Client: The target is a cupin type-2 domain-containing protein from bacteria.

Target sequence: MDVTNYFPGDEMNLIDLGDGIKRKVTAYSDNLMCVEVHFEEGAVGALHSHPHEQITYILSGRFEFNIGGTKKILSAGDSTYKQPNIEHGAVCLEPGVLLDIFTPSRADFL

Starting antibody Fv, heavy chain (HC) and light chain (LC): VH: EVQLVESGGGLVQPKGSLKLSCATSGFTFSDYIMHWVRQAPGKDLEWVARIQVKSQNYATYYAASVKDRITISRDDSQSMLYLEMNSLRSEDTAMYYCVREDDIPDVAVLDFWGQGTTLTVSS VL: EIQMTQTTSSLSASLGDRVTISCRASQDVRKQVNWYQQQPDGAVKLLIYYTHRLHSGVPSRFSGSGSGTDYSLTITNLEQEDIATYFCQQHYDLLLTFGGGTKLEIK

Backbone model:
Amino acid sequence: MDVTNYFPGDEMNLIDLGDGIKRKVTAYSDNLMCVEVHFEEGAVGALHSHPHEQITYILSGRFEFNIGGTKKILSAGDSTYKQPNIEHGAVCLEPGVLLDIFTPSRADFL
Amino acid sequence: EVQLVESGGGLVQPKGSLKLSCATSGFTFSDYIMHWVRQAPGKDLEWVARIQVKSQNYATYYAASVKDRITISRDDSQSMLYLEMNSLRSEDTAMYYCVREDDIPDVAVLDFWGQGTTLTVSS
Amino acid sequence: EIQMTQTTSSLSASLGDRVTISCRASQDVRKQVNWYQQQPDGAVKLLIYYTHRLHSGVPSRFSGSGSGTDYSLTITNLEQEDIATYFCQQHYDLLLTFGGGTKLEIK
């Protein structure tokens, strides 16, 4: 099977999810996915859970994260880790971009 | 078909104890966060408790009004949810609903509710 | 804890009407508000989640809106089956709270 190693950013689609959020899958395999999530001020990643482990790295902006009921305000250069099925969400306080990394891949994003 | 069937309600004396059960079928119970919600006669819906899945060590959360008197638990092998209530008060008289939390991708919701079981604490 | 307030406890309307049910949160809940319908027999189902999104199978005559602390549910072209009590609920916090409910009756 051929493996895709290069994902030029201008060839990947930025999808409007509504409510001030856009998403672009930047690279992936079956077991790993990297996603840009673009937030307008005040946009909300609602509280939810999923079996995928997730790291979020904040590329820009300022966000209030809620992970397992603990809230913290984070900004560019900060990261979060979410265990499988932990409830989490985020509120965009200043417009910005998150990098979300999932294992395994979010097949529902493709 | 998703089914949630509550049982174990009835008439209890004040300061008594009761254990409610919820038998579930039609879904993989161990994958879902579960809740109890109650409603006193003619009153508001009141969230009571939630219990996490195994990967979150079955962490429990309680409304302040019932903390320390109530224990939520689950048996994934039997697909059963439980609510153990102690030191019952007249304010605990209510219909008790077993409720499933699901994810509509990236939004948590209370998507399925049982028909409820009634607990009456004599005054 | 976050209080959800539905100041109108009951509402009378005619078939075919438009009705709006209000819900106010004690703090900004960032649009994480759900709406539930409770039938007279006690059965409860989800109608709307995340302020404005319709749950599967819910008629398009139902809609939701709001932001910050103020939220509403609107029913257009009211039908007999819409006789029920409607509850808002916040999921901004892991400690969930519901509004007091608004009972809808037909004149």
């Amino acid at each position: 099977m051929d493996v895709t190693n290069y994902f030029p950013g201008d060839e990947m689609n930025l999808i409007d999810l509504g409510d001030g959020i856009k998403r672009k899958v930047t690279a992936y395999s079956d077991n790993l996915m990297c996603v840009e999530v673009h937030f307008e001020e005040g946009a909300v990643g609602a509280l939810h859970s999923h079996p995928h482990e997730q790291i979020t790295y904040i590329l820009s902006g300022r966000f209030e994260f809620n992970i397992g009921g603990t809230k913290k305000i984070l900004s560019a250069g900060d990261s979060t880790y979410k265990q499988p099925n932990i409830e989490h969400g985020a509120v965009c306080l200043e417009p910005g971009v998150l990098l979300d990394i999932f294992t395994p891949s979010r097949a529902d994003f493709l | 078909e998703v089914q949630l069937v509550e049982s174990g309600g009835g008439l209890v004396q004040p300061k008594g104890s009761l254990k409610l059960s919820c038998a579930t079928s039609g879904f993989t119970f161990s994958d879902y966060i579960m809740h109890w919600v109650r409603q006193a006669p003619g009153k508001d819906l009141e969230w009571v408790a939630r219990i996490q899945v195994k990967s979150q060590n079955y962490a429990t959360y309680y409304a302040a009004s019932v903390k320390d008197r109530i224990t939520i638990s689950r048996d994934d092998s039997q697909s059963m949810l439980y609510l153990e209530m102690n030191s019952l008060r007249s304010e605990d008289t209510a219909m008790y609903y077993c409720v499933r939390e699901d994810d509509i991708p990236d939004v948590a919701v209370l998507d399925f509710w049982g028909q409820g079981t009634t607990l009456t604490v004599s005054s | 804890e976050i209080q959800m307030t539905q100041t109108t406890s009951s509402l009378s309307a005619s078939l075919g009407d438009r009705v709006t049910i209000s819900c106010r949160a004690s703090q900004d809940v960032r649009k994480q508000v759900n709406w539930y319908q409770q039938q007279p027999d006690g059965a409860v189902k989800l109608l709307i989640y995340y302020t404005h999104r319709l749950h599967s199978g819910v008629p398009s005559r139902f809609s939701g809106s709001g932001s910050g602390t103020d939220y509403s549910l609107t029913i257009t072209n009211l039908e007999q089956e819409d006789i029920a009590t409607y509850f808002c609920q916040q999921h901004y916090d892991l400690l969930l709270t519901f509004g007091g409910g608004t009972k809808l009756e037909i004149k």

Consultant: The structures and effects I describe come from a prediction model rather than measurement, and real binding may differ.

Client: Numbering sequentially along each chain, what does HC Tyr32→His/Glu101→Gln do?

Consultant: Predicted affinity rises, and this mutant becomes the parent. Position 32 in CDR-H1 has no steady target contact either way. In CDR-H3, Glu101 also has none, but Gln101 hydrogen-bonds to target Glu87. A neutral amide plausibly suits that carboxylate better than another acid does, though the swaps are only tested together.

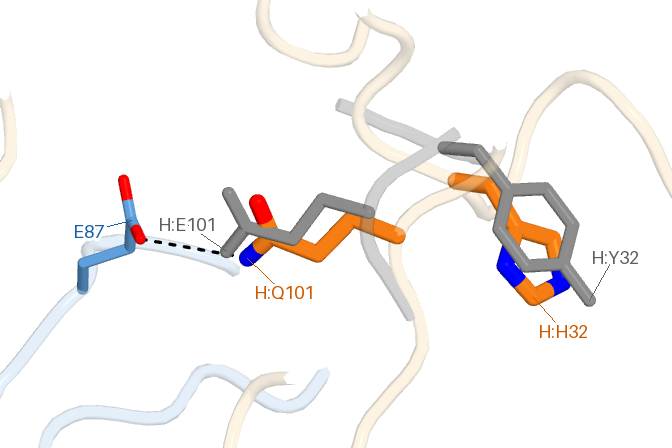
HC Tyr32→His/Glu101→Gln near target Glu87, with old side chains gray, new ones orange and target residues blue. In every panel, a dashed line is a polar contact in that particular model; some don't hold up in repeat predictions, and the text doesn't count them.

Client: What about HC Ala108→Met?

Consultant: Predicted binding is much weaker. Ala108 in CDR-H3 makes a backbone-to-backbone hydrogen bond with target Leu47, whereas the mutant cannot be placed reliably on the target. Such a close approach may leave little room for a long side chain.

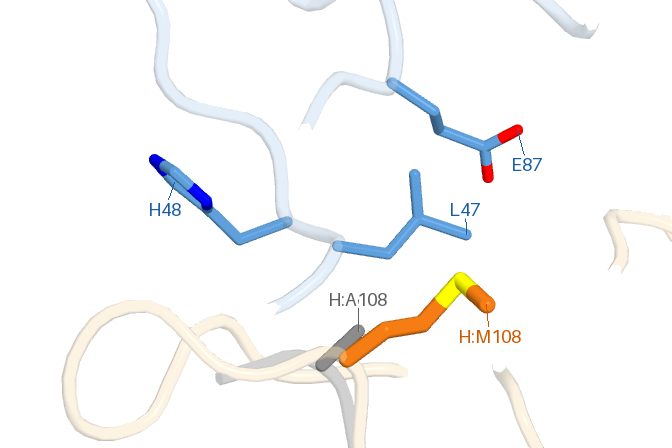
HC Ala108→Met with target Leu47, His48 and Glu87.

Client: And LC Arg30→Tyr/Tyr92→Trp?

Consultant: The modelled interaction gets stronger, so both swaps join the parent. In CDR-L1, Tyr30 lies against target Val44 and Val91, as the arginine does. In CDR-L3, Trp92 gives up tyrosine's hydrogen bond to target Lys71 but still rests against it, adding contact with target Asn66 and Val91 and a backbone hydrogen bond to Asn66. Broad aromatic faces probably suit this partly hydrophobic patch, but neither swap can take sole credit.

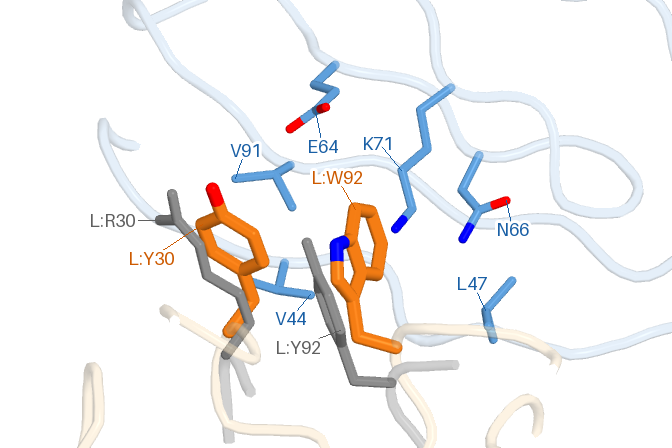
LC Arg30→Tyr/Tyr92→Trp with target Val44, Asn66, Lys71 and Val91.

Client: How does HC Ser55→Arg fare?

Consultant: It is expected to be a far weaker binder. Ser55 in CDR-H2 hydrogen-bonds to target Asn85 and the backbone of target Pro84. With arginine, no dependable binding arrangement emerges. A small hydroxyl seems to fit this loop in a way that a long, charged chain cannot.

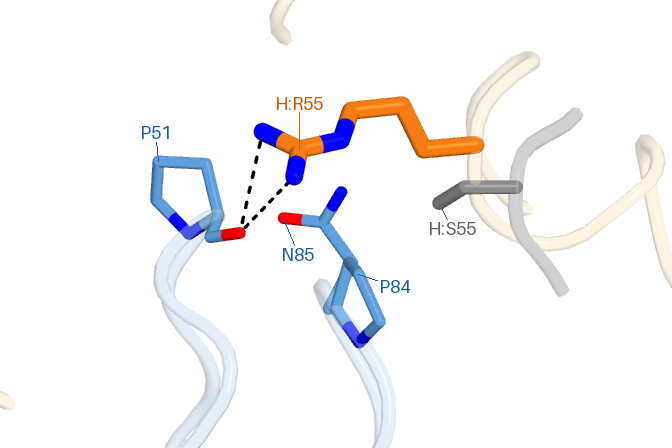
HC Ser55→Arg with target Pro51, Pro84 and Asn85.

Client: What happens with HC Asp103→Asn?

Consultant: Predicted binding is stronger, and Asn103 is carried forward. Both residues, in CDR-H3, sit against target His48 and hydrogen-bond to target Ser49, including its backbone, so the contacts don't explain the gain. Removing a negative charge from an acidic loop while keeping its shape and polarity may help.

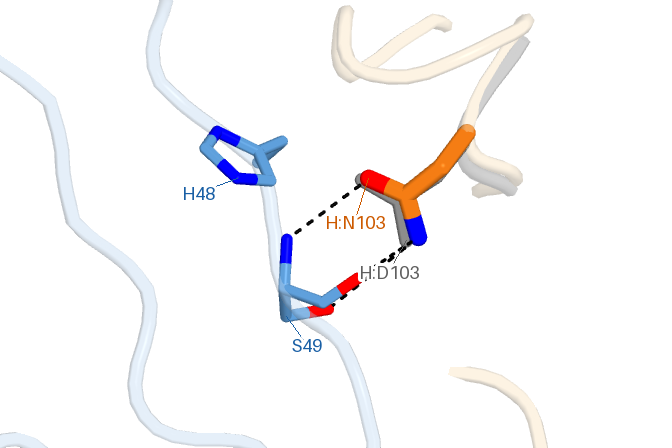
HC Asp103→Asn with target His48 and Ser49.

Client: And HC Asn103→Val/Asp106→Ser?

Consultant: Predicted affinity falls. Val103 still touches target His48, but its nonpolar side chain cannot hydrogen-bond, and the bonds to target Ser49 disappear. Also in CDR-H3, Asp106 rests on His48 and forms a salt bridge with target Arg106, whereas serine only grazes the surface. LC His52 loses its packing against target Asp19 too. The missing polar links are the likely cost.

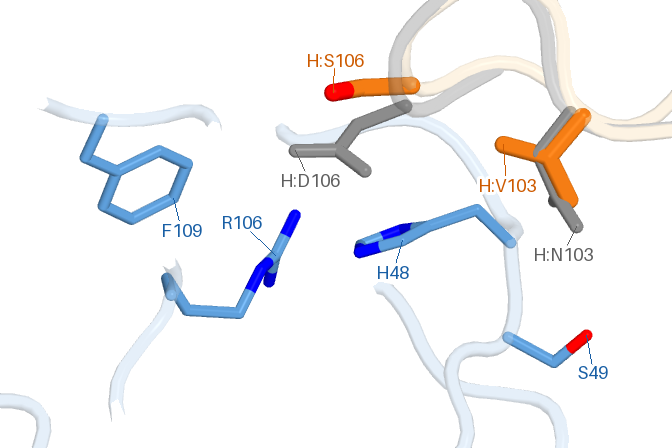
HC Asn103→Val/Asp106→Ser with target His48, Ser49 and Arg106.

Client: What about HC Ala108→Met/LC His91→Phe?

Consultant: The modelled interaction gets much weaker. In the parent, Ala108 has its backbone bond to target Leu47, and His91 in CDR-L3 just brushes target Leu47 and Glu87. The mutant has no trustworthy placement. Methionine already does badly alone, so phenylalanine's share is unclear.

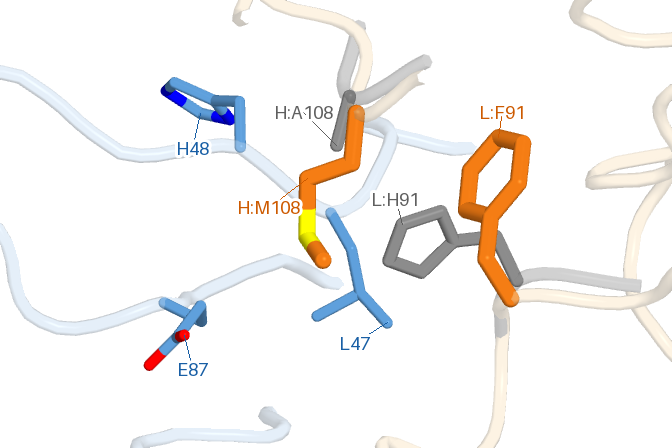
HC Ala108→Met/LC His91→Phe with target Leu47, His48 and Glu87.

Client: And HC Ala108→Met/LC Leu95→Arg?

Consultant: Predicted affinity falls sharply. Met108 keeps the backbone bond to target Leu47 and also packs against it. Position 95 in CDR-L3 has no lasting target contact with either residue, while LC Asp93 gains a salt bridge to target Lys71. These contacts don't account for the drop, but added contacts evidently need not mean a better design.

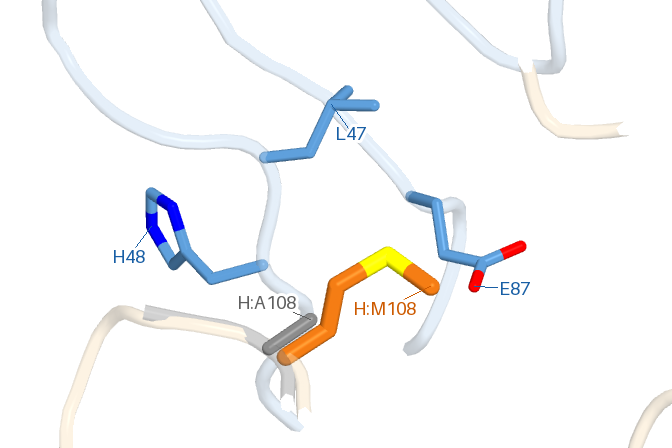
HC Ala108→Met with target Leu47, His48 and Glu87.

Client: How about HC Ala108→Met/LC Trp92→Tyr?

Consultant: This mutant is expected to be a much weaker binder. Met108 again bonds to and leans on target Leu47. Tyr92 hydrogen-bonds to target Glu64 and stays against target Lys71, but lacks tryptophan's contacts with target Asn66 and Val91. HC Gln52 replaces HC Gln101 in bonding to target Glu87, and HC Asn103 and Asp106 add contacts with target Ser49 and His48, respectively. With methionine present, the tyrosine's cost can't be separated out.

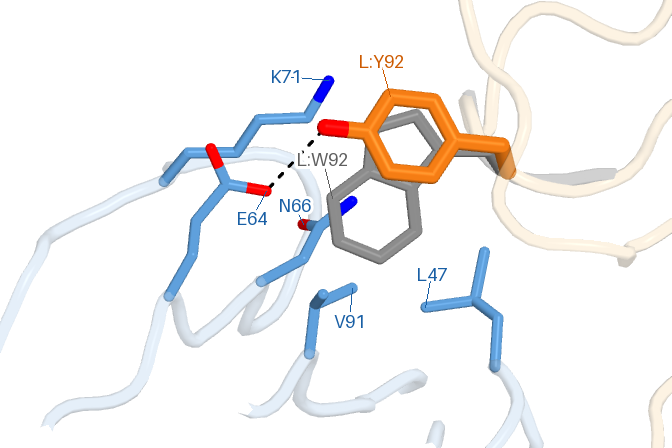
LC Trp92→Tyr with target Glu64, Asn66, Lys71 and Val91.

Client: What does LC Lys31→Arg do?

Consultant: Predicted affinity is essentially unchanged, so the parent keeps lysine. Lys31 in CDR-L1 has no steady target contact, while arginine forms a salt bridge with target Asp19. LC His52 and Arg53 already engage that acid, so another partner may add little.

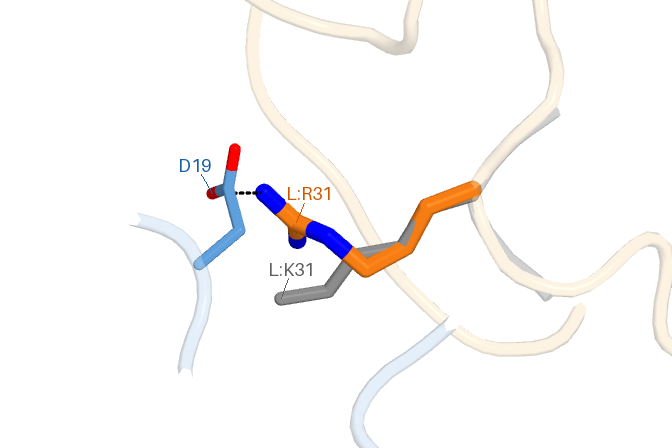
LC Lys31→Arg with target Asp19.

Client: And HC Arg50→Tyr/Asp106→Glu?

Consultant: Predicted binding is weaker. At position 50 in CDR-H2, a salt bridge to target Glu87 becomes a neutral hydrogen bond. Glu106 keeps the bridge to target Arg106, adds a hydrogen bond to target His48 and reaches target Phe109, while staying near the like-charged target Asp108. Losing the charge pairing at Glu87 is a plausible cause, though neither swap is isolated.

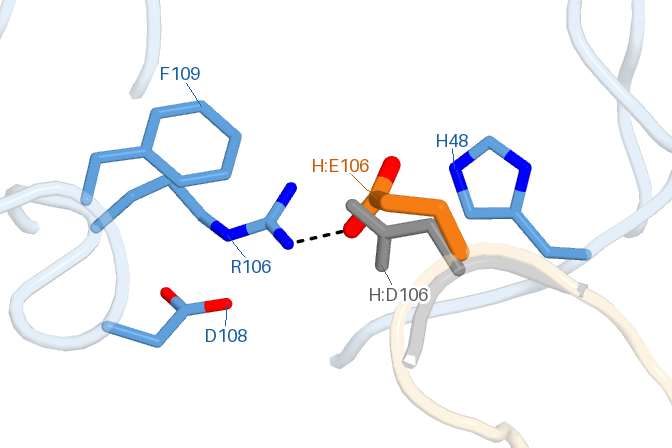
HC Asp106→Glu with target His48, Arg106, Asp108 and Phe109.

Client: What about HC Gln101→Arg/LC His91→Asn?

Consultant: The modelled interaction gets far weaker. Arg101 turns the hydrogen bond with target Glu87 into a salt bridge and also bonds to target Ser49. Asn91 skims target Leu47 but loses histidine's light touch on Glu87. The contacts offer no clear explanation. Perhaps arginine crowds a site that HC Arg50 already serves, or His91 helps shape the loops.

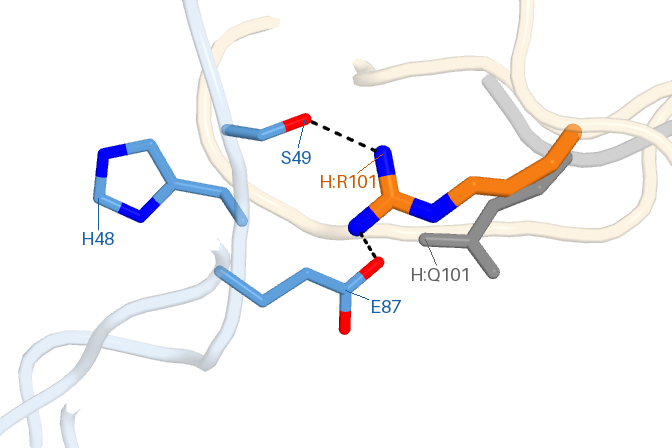
HC Gln101→Arg with target His48, Ser49 and Glu87.

Client: And HC Asp106→Tyr/Ala108→Tyr?

Consultant: Predicted affinity drops steeply, and the model finds no convincing complex. Tyrosine cannot reproduce Asp106's salt bridge to target Arg106, and large rings may not fit where CDR-H3 runs close to target Leu47 and His48.

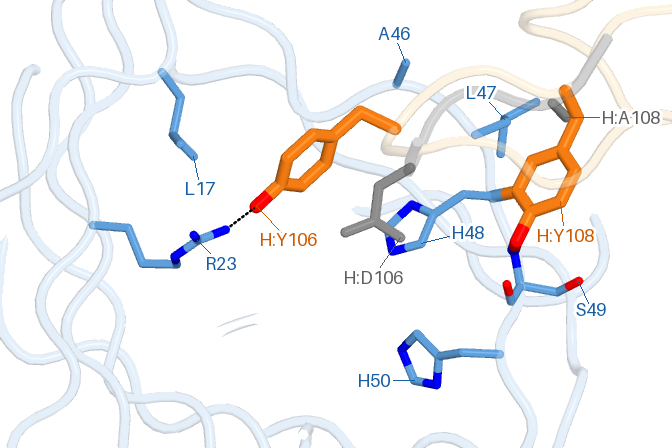
HC Asp106→Tyr/Ala108→Tyr with target Ala46, Leu47, His48 and Ser49.

Client: What does HC Ala108→Met do alone on the current parent?

Consultant: Predicted binding is far weaker here too. The backbone bond to target Leu47 survives, and LC Leu94 gains contact with that residue, but the hydrogen bond to target Glu87 passes from HC Gln101 to HC Gln52. Since the backbone bond can persist, I infer that the extra bulk disturbs the surrounding fit.

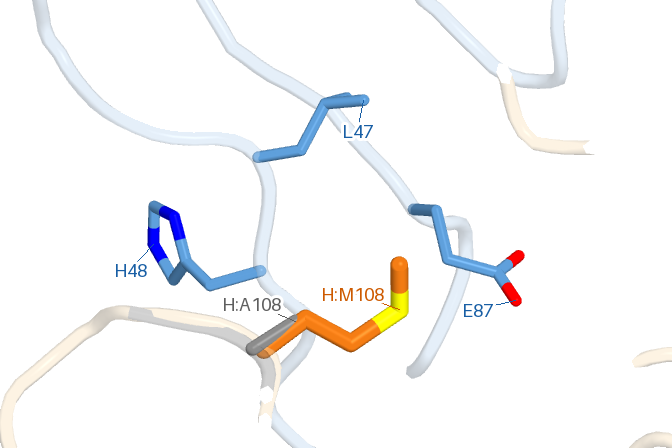
HC Ala108→Met with target Leu47, His48 and Glu87.

Client: How does HC Ser55→Leu/LC His91→Tyr fare?

Consultant: Expect a much weaker binder. Leu55 nestles against target Pro51, Pro84 and Asn85 but loses serine's hydrogen bonds. Tyr91 makes fuller contact with target Leu47 than histidine does. LC Leu94 also reaches Leu47 and HC Gln52 gains a bond to Asn85, while LC His52 stops packing against target Asp19. As with arginine, the result fits a need for a small polar residue at 55, although Tyr91 may contribute.

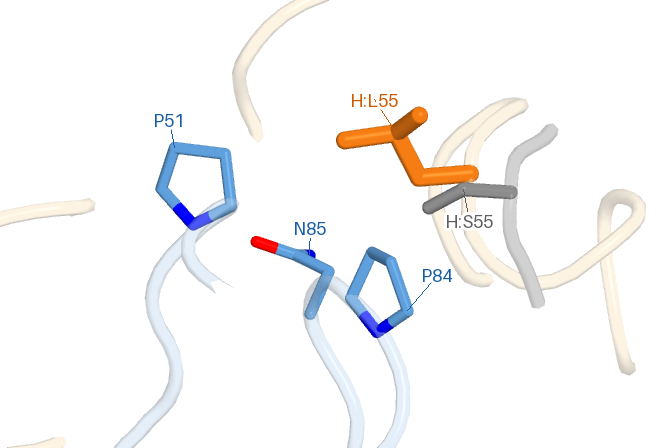
HC Ser55→Leu with target Pro51, Pro84 and Asn85.

Client: And LC His52→Asn?

Consultant: The modelled interaction gets weaker. His52 in CDR-L2 lies against target Asp19 and hydrogen-bonds to it, while asparagine makes no steady contact. LC Tyr50 also loses touch with Asp19, and LC Gln32 with target Val44. The ring's greater reach probably helps seat this edge of the interface.

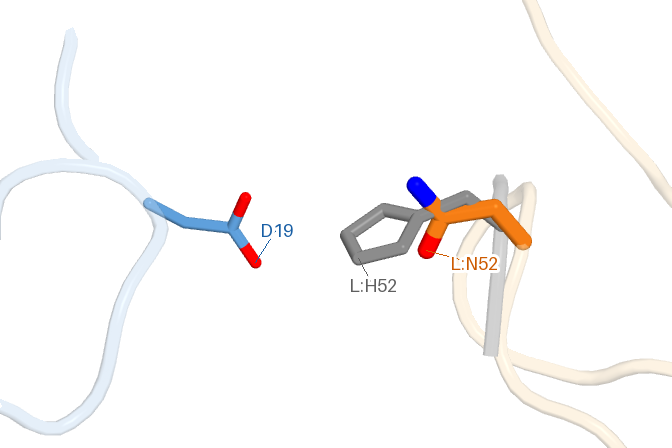
LC His52→Asn with target Asp19.

Client: What about LC Tyr50→Asp/Arg53→Ile?

Consultant: Predicted affinity falls a long way, with no reliable placement on the target. In the parent's CDR-L2, Tyr50 covers target Asp19, Val44 and Ala46 and hydrogen-bonds to the Val44 backbone, while Arg53 forms a salt bridge with Asp19. The swaps remove a ring and a positive charge and put an acid near Asp19, which probably repels it.

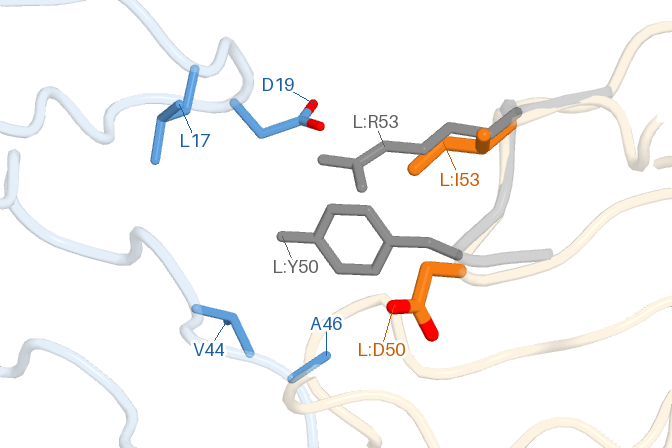
LC Tyr50→Asp/Arg53→Ile, laid onto the parent's pose, with target Asp19, Val44 and Ala46.

Client: And LC Tyr30→Asp/Tyr50→Phe?

Consultant: Predicted binding is much weaker, and the mutant's position on the target is uncertain. Aspartate is likely a poor substitute for Tyr30 against hydrophobic target Val44 and Val91. Phe50 keeps the ring but lacks the hydroxyl for bonding to the Val44 backbone. Either loss could matter.

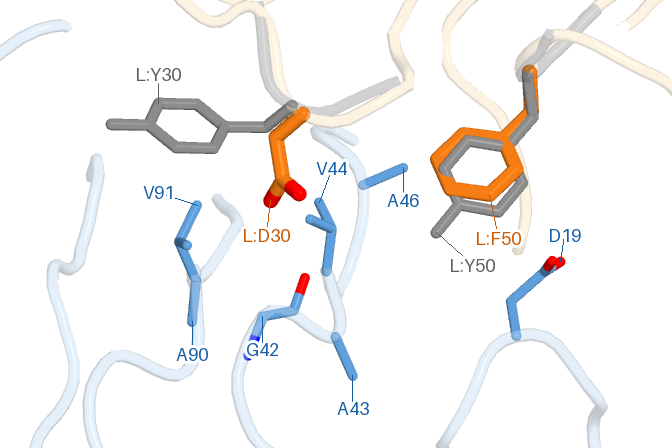
LC Tyr30→Asp/Tyr50→Phe, laid onto the parent's pose, with target Asp19, Val44, Ala46 and Val91.

Client: Which design comes out best overall?

Consultant: The parent carrying HC Tyr32→His/Glu101→Gln/Asp103→Asn and LC Arg30→Tyr/Tyr92→Trp. Its predicted binding is far stronger than the starting design's, and its interface is modelled with confidence.

Its sequence is: VH: EVQLVESGGGLVQPKGSLKLSCATSGFTFSDHIMHWVRQAPGKDLEWVARIQVKSQNYATYYAASVKDRITISRDDSQSMLYLEMNSLRSEDTAMYYCVRQDNIPDVAVLDFWGQGTTLTVSS VL: EIQMTQTTSSLSASLGDRVTISCRASQDVYKQVNWYQQQPDGAVKLLIYYTHRLHSGVPSRFSGSGSGTDYSLTITNLEQEDIATYFCQQHWDLLLTFGGGTKLEIK

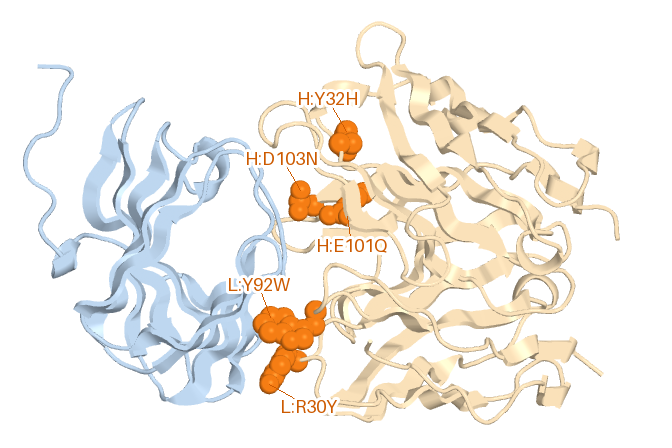
The final complex, with the target pale blue, the binder pale orange and side chains that differ from the start as orange spheres.

Client: So what does this target want from a binder?

Consultant: Along target Leu47 to Ser49, the predictions favor a small HC Ala108 for backbone pairing and a neutral, polar HC Asn103, with acidic HC Asp106 facing target Arg106. Around target Pro84 to Glu87, they favor the small hydroxyl of HC Ser55, the positive charge of HC Arg50 and the amide of HC Gln101. Aromatic LC Tyr30, Tyr50 and Trp92 cover the surface around target Val44, Val91 and Lys71, while LC His52 and Arg53 meet target Asp19. Several of these preferences rest on paired swaps and are less certain.

The predictions argue against bulk at HC 108 or 55, acids at LC 30 or 50, and giving up established hydrogen bonds or salt bridges. No mutant replacing LC His91 does well, though each carries another swap. Extra arginines near target Asp19 or Glu87 bring no predicted gain in these mutants, even when they form a salt bridge.